# Designing an antibody against an Xre/MbcA/ParS-like antitoxin domain

A loop tryptophan is the most distinctive residue of this site, which also takes in a helix bearing small alanine and valine side chains. The target is the antitoxin Xre/MbcA/ParS-like toxin-binding domain-containing protein from Paracoccaceae, and the binder is an antibody Fv.

Target sequence: MDQLIAEIEVYTAARGISPQNLLRKVINAPWGQWQKWKDGTSSPTMIIADKLRDFMVANPAVETPEDAT

Starting design: VH: EVQLQQSGPGLVKPSQTLSLTCAISGDSINDIYTVWNWIRQSPSRGLEWLGRTFVYNKVLNDYAVSVKSRITINPDTSKNQFSLQLNSVTPEDTAVYYCARGRYSVTEDSVSYWFDVWGQGTMVTVSS VL: QAVVTQPASVSGSPGQSITISCTGTSSVMGDGVHVSWYQQHPGKAPKLIIYENSKRPSGISYRFSGSKSGNTASLTISGLQAEDEANYYCSSYTGKVSFGGGTKVTVL

Predicted complex (target, then binder):
């Protein structure tokens, strides 16, 4: 869990978006979900963690240079 | 106390590669909460962010669009250093170059990024 | 040309308060965008004085304060002293780093 929190922090910092916006987009998390994970009052399931990691891999924080055709 | 010590030549000829090194003491290049940046400053352009490297699970590099085709930032974790290479320089690349430690904070609705430690600066002149 | 705009110069007498503005469009300076401020004396590297709009790092005098409202961030220097004479830069972050053009502070 601490590893996932750190991964999200790095990713969102690099993208310039908030962690709650990421959680909202990927898992439709209610407002305050990020803070509960940070405080340790709740944790993601393994399925939720995998969803977030899969999204971050599919949507890299650094824009990959590519020809748009 | 974290310190960034820069080294590299101050005079580079046009079309050559500008190369600088930033040595880190008092911190680790692998620190997850830090980002390592190059920034330059000239009278005509002011402060200009050039790029950064994240050295976490793997090396991630992020470069300013204006220099993206010519810039490389290389971390060297064994030496606790990171470098800047800028290819094909012109006189418009004349500037004082700084390395800087970036810090970030994220909250439910915001992201912050700031430079809390700077190298001493290296004046680089691009001239024949 | 500068995405973030600062006045070119601001002056004040010792003991006065001065304020430096830092303004941009909503995409660069809008709600949720945080600003940091840097002081630079001639020949020296910039020094962080404010981060996250209003926080002071350790060792920075409480005479320096920051705020942000709408698309404008402000740095206030109270009790102006001779050593405050320097250039001041704001920076905003949106996934991209944007520096203001800088403000020269003169102490009369």
């Amino acid at each position: 869990m601490d590893q996932l929190i750190a991964e999200i922090e790095v990713y969102t910092a690099a993208r310039g978006i908030s962690p709650q916006n990421l959680l909202r987009k990927v898992i439709n998390a209610p407002w305050g979900q990020w803070q509960k994970w940070k405080d340790g009052t709740s944790s993601p399931t393994m399925i939720i963690a995998d969803k977030l990691r899969d999204f971050m891999v599919a949507n890299p924080a650094v824009e990959t240079p590519e020809d748009a055709t | 106390e974290v310190q960034l010590q820069q080294s590299g030549p101050g005079l580079v000829k046009p079309s050559q590669t500008l190369s600088l090194t930033c040595a880190i003491s008092g911190d680790s290049i692998n620190d997850i909460y830090t980002v390592w940046n190059w920034i330059r400053q000239s009278p005509s352009r002011g402060l200009e962010w050039l790029g950064r490297t994240f050295v976490y699970n793997k090396v991630l590099n992020d470069y300013a669009v204006s220099v993206k085709s010519r810039i490389t930032i290389n971390p060297d974790t064994s030496k606790n250093q990171f470098s800047l290479q800028l290819n094909s320089v012109t006189p418009e690349d004349t500037a004082v170059y700084y390395c800087a430690r970036g810090r970030y904070s994220v909250t439910e609705d915001s992201v912050s990024y700031w430079f809390d430690v700077w190298g001493q600066g290296t004046m680089v002149t691009v001239s024949s | 040309q500068a995405v973030v705009t600062q006045p070119a110069s601001v002056s004040g007498s010792p003991g006065q308060s001065i304020t430096i503005s830092c303004t941009g469009t909503s995409s660069v300076m809008g709600d949720g965008v945080h600003v940091s401020w840097y002081q630079q004396h001639p020949g020296k590297a910039p020094k962080l004085i404010i981060y996250e709009n209003s926080k002071r790092p350790s060792g920075i005098s409480y005479r320096f304060s920051g705020s942000k409202s709408g698309n404008t961030a402000s740095l206030t220097i109270s009790g102006l002293q001779a050593e405050d004479e320097a250039n001041y830069y704001c920076s905003s972050y949106t996934g991209k780093v944007s520096f203001g053009g800088g403000t020269k502070v003169t102490v009369l």

Every structure and effect on binding here is a presumably sensible guess from a computed model, not a measurement. Binder residues carry H: (heavy chain) or L: (light chain) and are numbered sequentially along each chain. Target residues have no prefix.

In the starting design, our first running best, H:F54, H:Y56, H:Y104 and H:V106 cover the helix from E7 to A14, while H:R52 and L:Y93 hydrogen-bond to its backbone. H:V111 lies against A13, G16 and I17, H:E108 and H:D109 reach W31, and the framework residue H:D62 meets V62.

## 1. H:R52M

This mutant is predicted to bind far more weakly. The CDR-H2 arginine hydrogen-bonds to the backbone of A14, near the helix end, where carbonyls often lack partners. Methionine's side chain cannot donate such a bond, which may be why the mutant has no reliable binding mode.

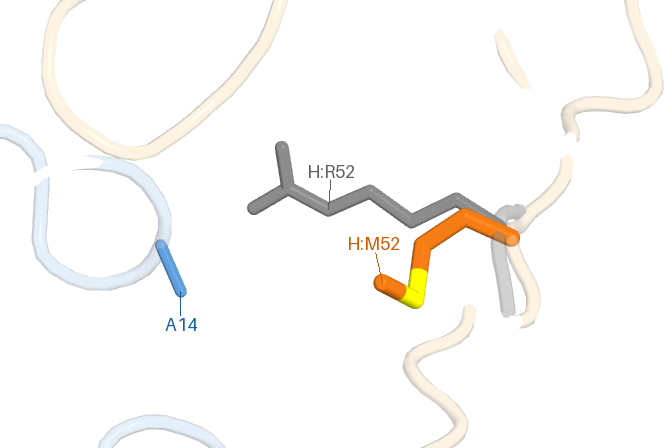
H:R52M beside A14, laid onto the earlier pose, with the old side chain gray, the new one orange and the target blue. Only one of the repeated predictions is pictured each time, with dashes for its possible hydrogen bonds; only those that persist from model to model count as bonds in the text.

## 2. L:T94N

The substitution is predicted to be neutral and is not kept. Either small polar residue in this CDR-L3 position only grazes R15 and G16. Elsewhere, H:Y33 gains a hydrogen bond to E9 and H:V111 loses contact with A13.

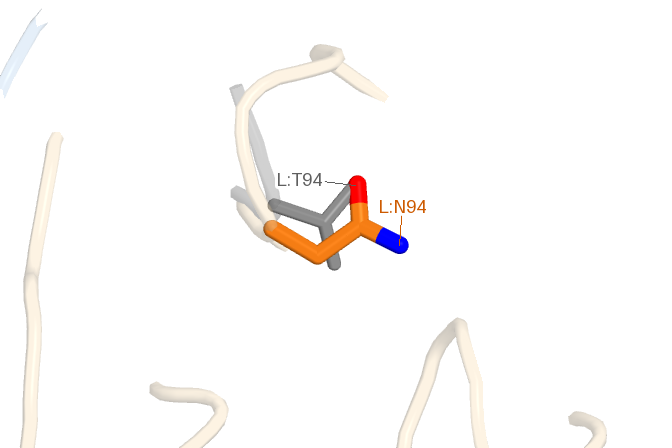
L:T94N, with no target residue near enough to draw.

## 3. H:F54Y and H:Y104L

Together these are computed to be strongly unfavorable. H:F54 originally rests against V10 and A14, and H:Y104 against E9, V10 and A13, but the mutant cannot be placed with confidence. A hydroxyl added at a nonpolar patch or the loss of a flat ring could each be responsible.

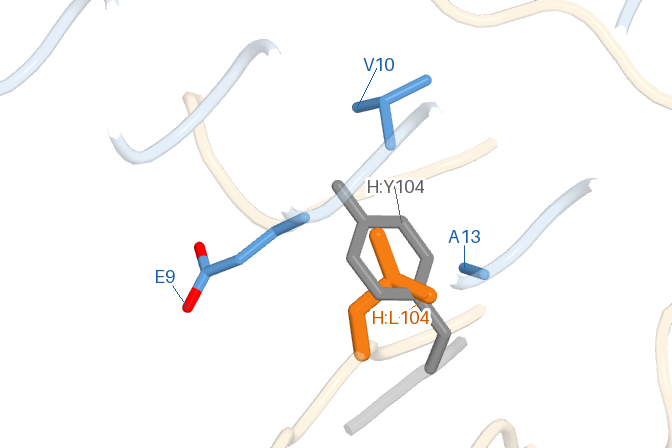
H:Y104L with E9, V10 and A13.

## 4. L:Y93W

Tryptophan here is predicted to diminish binding sharply. The tyrosine touches A13 and hydrogen-bonds to the backbone of A13 and A14, whereas the mutant's contacts are uncertain. The bulkier indole probably cannot put its donor where the hydroxyl sits.

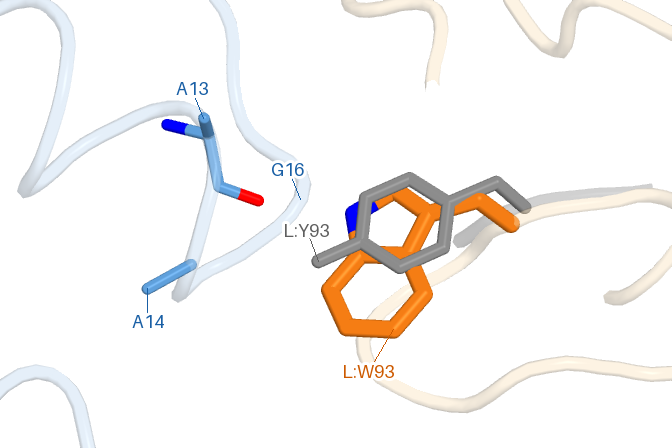
L:Y93W laid onto the earlier pose, with A13, A14 and G16.

## 5. H:Y104E

This mutant is expected to be a much weaker binder. The CDR-H3 ring covering E9, V10 and A13 is gone, and no convincing complex emerges. Glutamate plausibly both covers the helix poorly and repels E9.

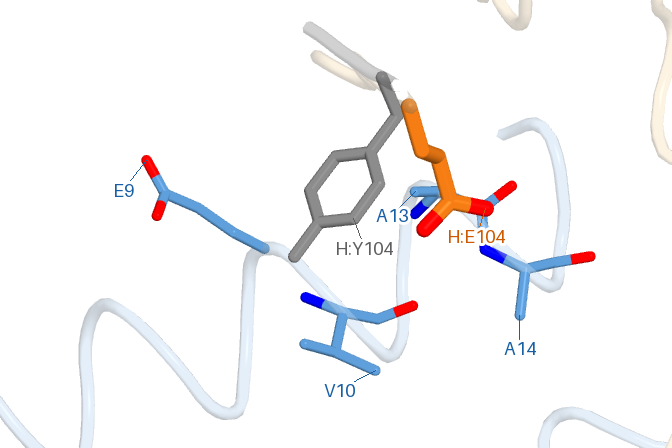
H:Y104E laid onto the earlier pose, with E9, V10, A13 and A14.

## 6. L:Y93F

Phenylalanine is predicted to be deleterious, though less so than tryptophan. It keeps the ring but lacks the hydroxyl that bonds to the backbone of A13 and A14, and its placement is unreliable. Both results suggest that an aromatic ring alone is insufficient here.

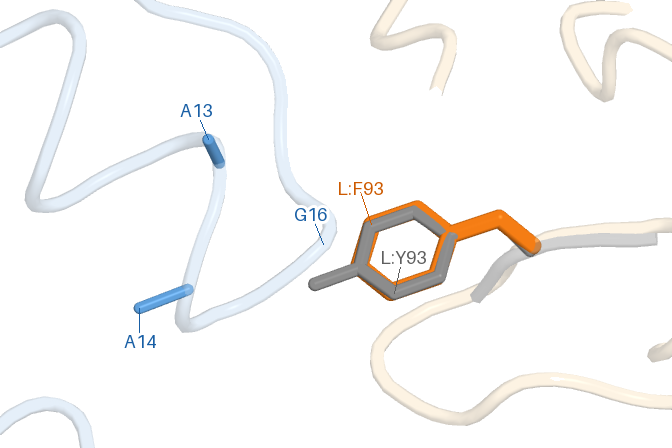
L:Y93F with A13, A14 and G16.

## 7. H:D109E and H:V111G

The double mutant is predicted to bind much more weakly. H:D109 starts against W31 and H:V111 against A13, G16 and I17, and no trustworthy pose shows what replaces these contacts. Glycine removes nonpolar surface and may loosen CDR-H3, but the longer acid could also contribute.

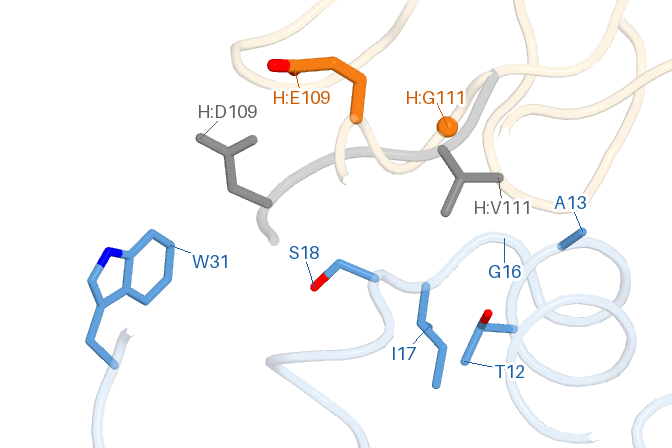
H:V111G and H:D109E laid onto the earlier pose, with target residues including A13, G16, I17 and W31.

## 8. H:E108Q

This substitution is predicted to boost binding, and the mutant becomes the running best. Like glutamate, glutamine lies against Q20 and W31 and hydrogen-bonds to S18 through its own backbone. Elsewhere, H:D109 loses its packing with W31, as does L:Y93 with A13. The contacts therefore do not explain the gain, though a neutral amide may cost less than a charge to shield from water.

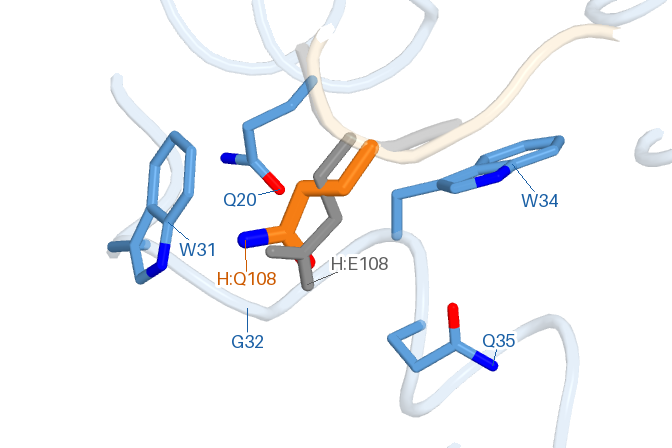
H:E108Q with Q20, W31, G32, W34 and Q35.

## 9. L:G95Q

Glutamine at this CDR-L3 position is computed to be unfavorable. The glycine skims A14, R15 and G16, while glutamine skims only R15 and G16. L:Y93 gains contact with G16 and H:V111 loses A13, so the side chain may disturb its neighbors while adding little itself.

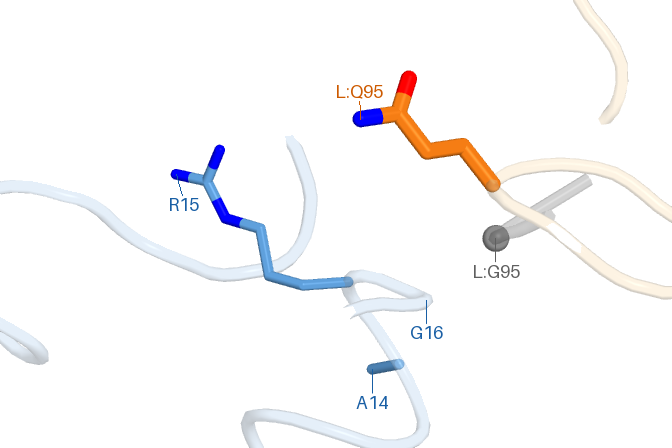
L:G95Q with A14, R15 and G16.

## 10. H:Y104D

Aspartate is predicted to be highly deleterious. It removes the ring lying on the helix and leaves the binding mode unresolved. As with glutamate, an acid seems ill suited to a surface made of E9, V10 and A13.

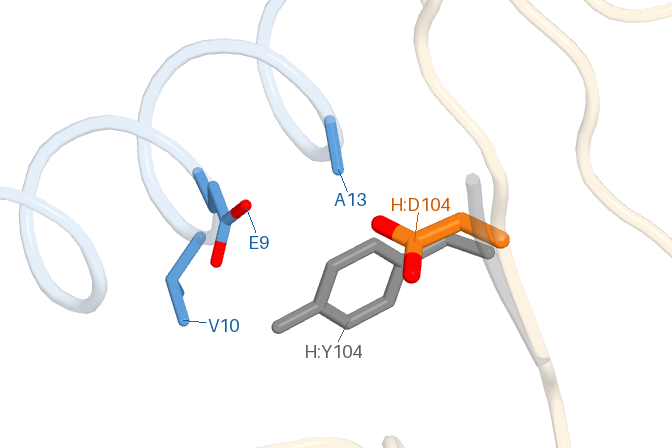
H:Y104D laid onto the earlier pose, with E9, V10 and A13.

## 11. H:V111I and L:G95Y

A far weaker binder is expected from this pair. H:V111 fits against A13, G16 and I17, and L:G95 brushes the same turn. The mutant gives no dependable pose, perhaps because extra bulk crowds that turn, but neither substitution is tested alone.

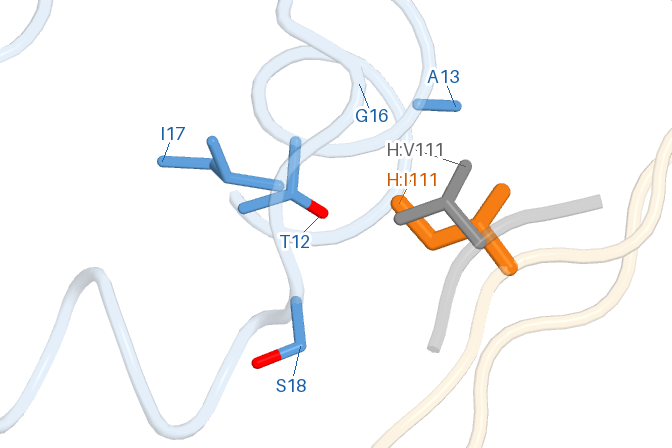
H:V111I with T12, A13, G16, I17 and S18.

## 12. H:Q108F

This mutant is predicted to bind more weakly than the running best. Phenylalanine retains the backbone hydrogen bond to S18 and the contacts with Q20 and W31, and H:Y33 gains a bond to E9. These contacts leave the loss unexplained. Perhaps this partly polar surface suits a neutral amide better than either a charge or a hydrophobic ring.

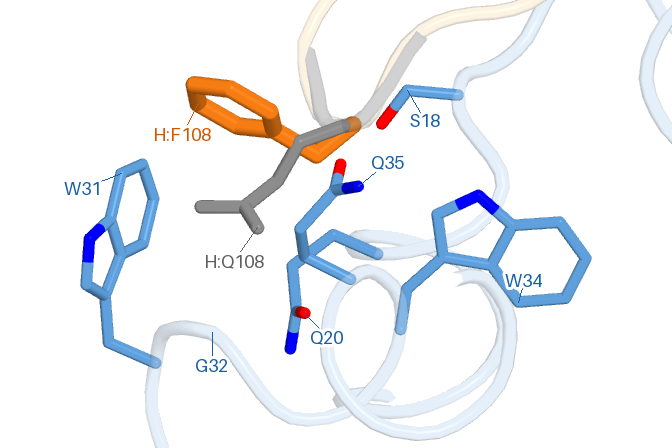
H:Q108F with target residues including S18, Q20, W31 and W34.

## 13. H:I29G and H:V55T

The pair is predicted to be beneficial and joins H:E108Q in the running best. Neither position, in CDR-H1 and CDR-H2 respectively, contacts the target consistently before or after. However, H:Y33 now rests against E9 and hydrogen-bonds to it, while L:Y93 loses its bond to the A14 backbone. An indirect adjustment of the loops is plausible, and the credit cannot be divided between the substitutions.

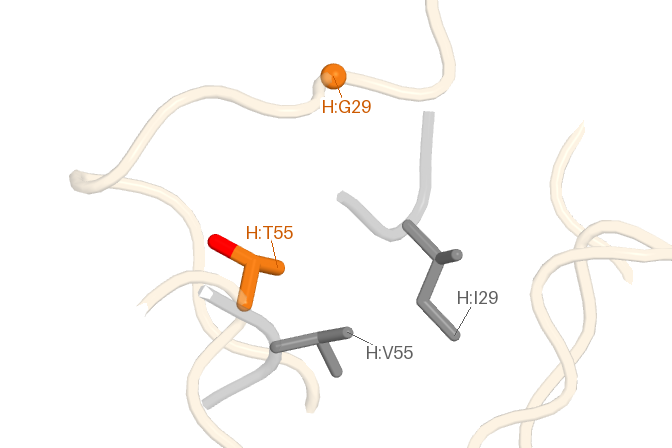
H:I29G and H:V55T, with the old binder laid onto the new pose and no target residue near enough to draw.

## 14. H:Y104F

With phenylalanine, the antibody is predicted to bind more tightly, and the substitution is carried forward. The tyrosine by now contacts only V10 and A13, whereas phenylalanine also reaches E9. Given the acids and the leucine-containing pair, the likely lesson is that this position needs the ring and does better without the hydroxyl.

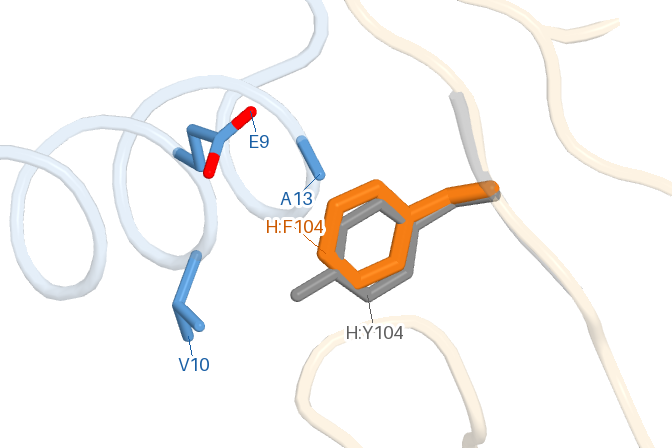
H:Y104F with E9, V10 and A13.

## 15. H:N57Y and H:L60H

These CDR-H2 substitutions are computed to be very unfavorable and are not kept. H:N57 has no consistent contact, and tyrosine merely grazes Q3. Histidine trades the packing of H:L60 against V62 for a glancing contact with V10. Although H:V111 regains A13, H:F54 loses A14 and H:Y33 loses a hydrogen bond to K38. The losses probably dominate, but either substitution could cause them.

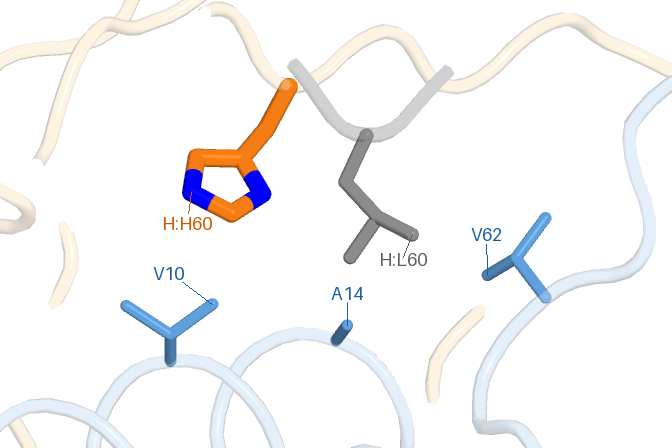
H:L60H with V10, A14 and V62.

## The final design and what this target wants

The overall best is mutant 14, carrying H:I29G, H:V55T, H:Y104F and H:E108Q. It is predicted to bind far more tightly than the start, with moderate confidence in the modelled interface.

Final design: VH: EVQLQQSGPGLVKPSQTLSLTCAISGDSGNDIYTVWNWIRQSPSRGLEWLGRTFTYNKVLNDYAVSVKSRITINPDTSKNQFSLQLNSVTPEDTAVYYCARGRFSVTQDSVSYWFDVWGQGTMVTVSS VL: QAVVTQPASVSGSPGQSITISCTGTSSVMGDGVHVSWYQQHPGKAPKLIIYENSKRPSGISYRFSGSKSGNTASLTISGLQAEDEANYYCSSYTGKVSFGGGTKVTVL

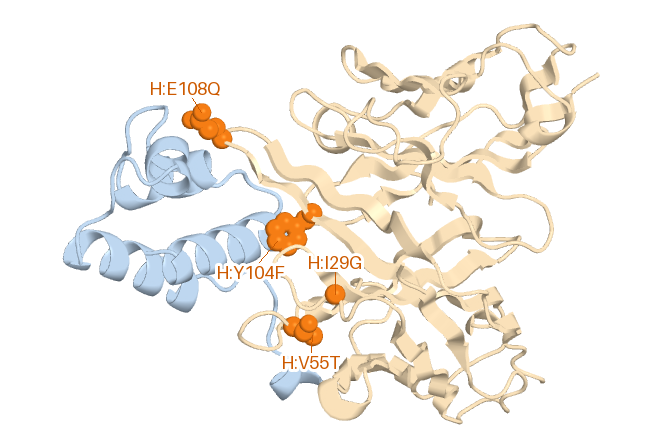
The final complex, with the target pale blue, the binder pale orange and side chains that differ from the start as orange spheres.

The predictions favor a nonpolar cover for the helix from A6 to A14, made of the rings of H:F54 and H:F104 together with H:I32 and H:V106. They also favor hydrogen-bond donors at the helix end: H:R52 for the backbone of A14 and L:Y93 for that of A13. Removing a tyrosine hydroxyl is thus predicted to help at H:104 but hurt at L:93.

Around this core, H:Y33 bonds to E9 and K38, H:V111 lies against G16 and I17, and H:L60 and H:D62 meet V62. Beside Q20 and W31, the predictions prefer neutral, polar glutamine at H:108 over glutamate or phenylalanine. They argue against acids at H:104, against replacing the donors at the helix end and, more tentatively, against adding bulk near G16, where glycine at L:95 and valine at H:111 remain the favored choices.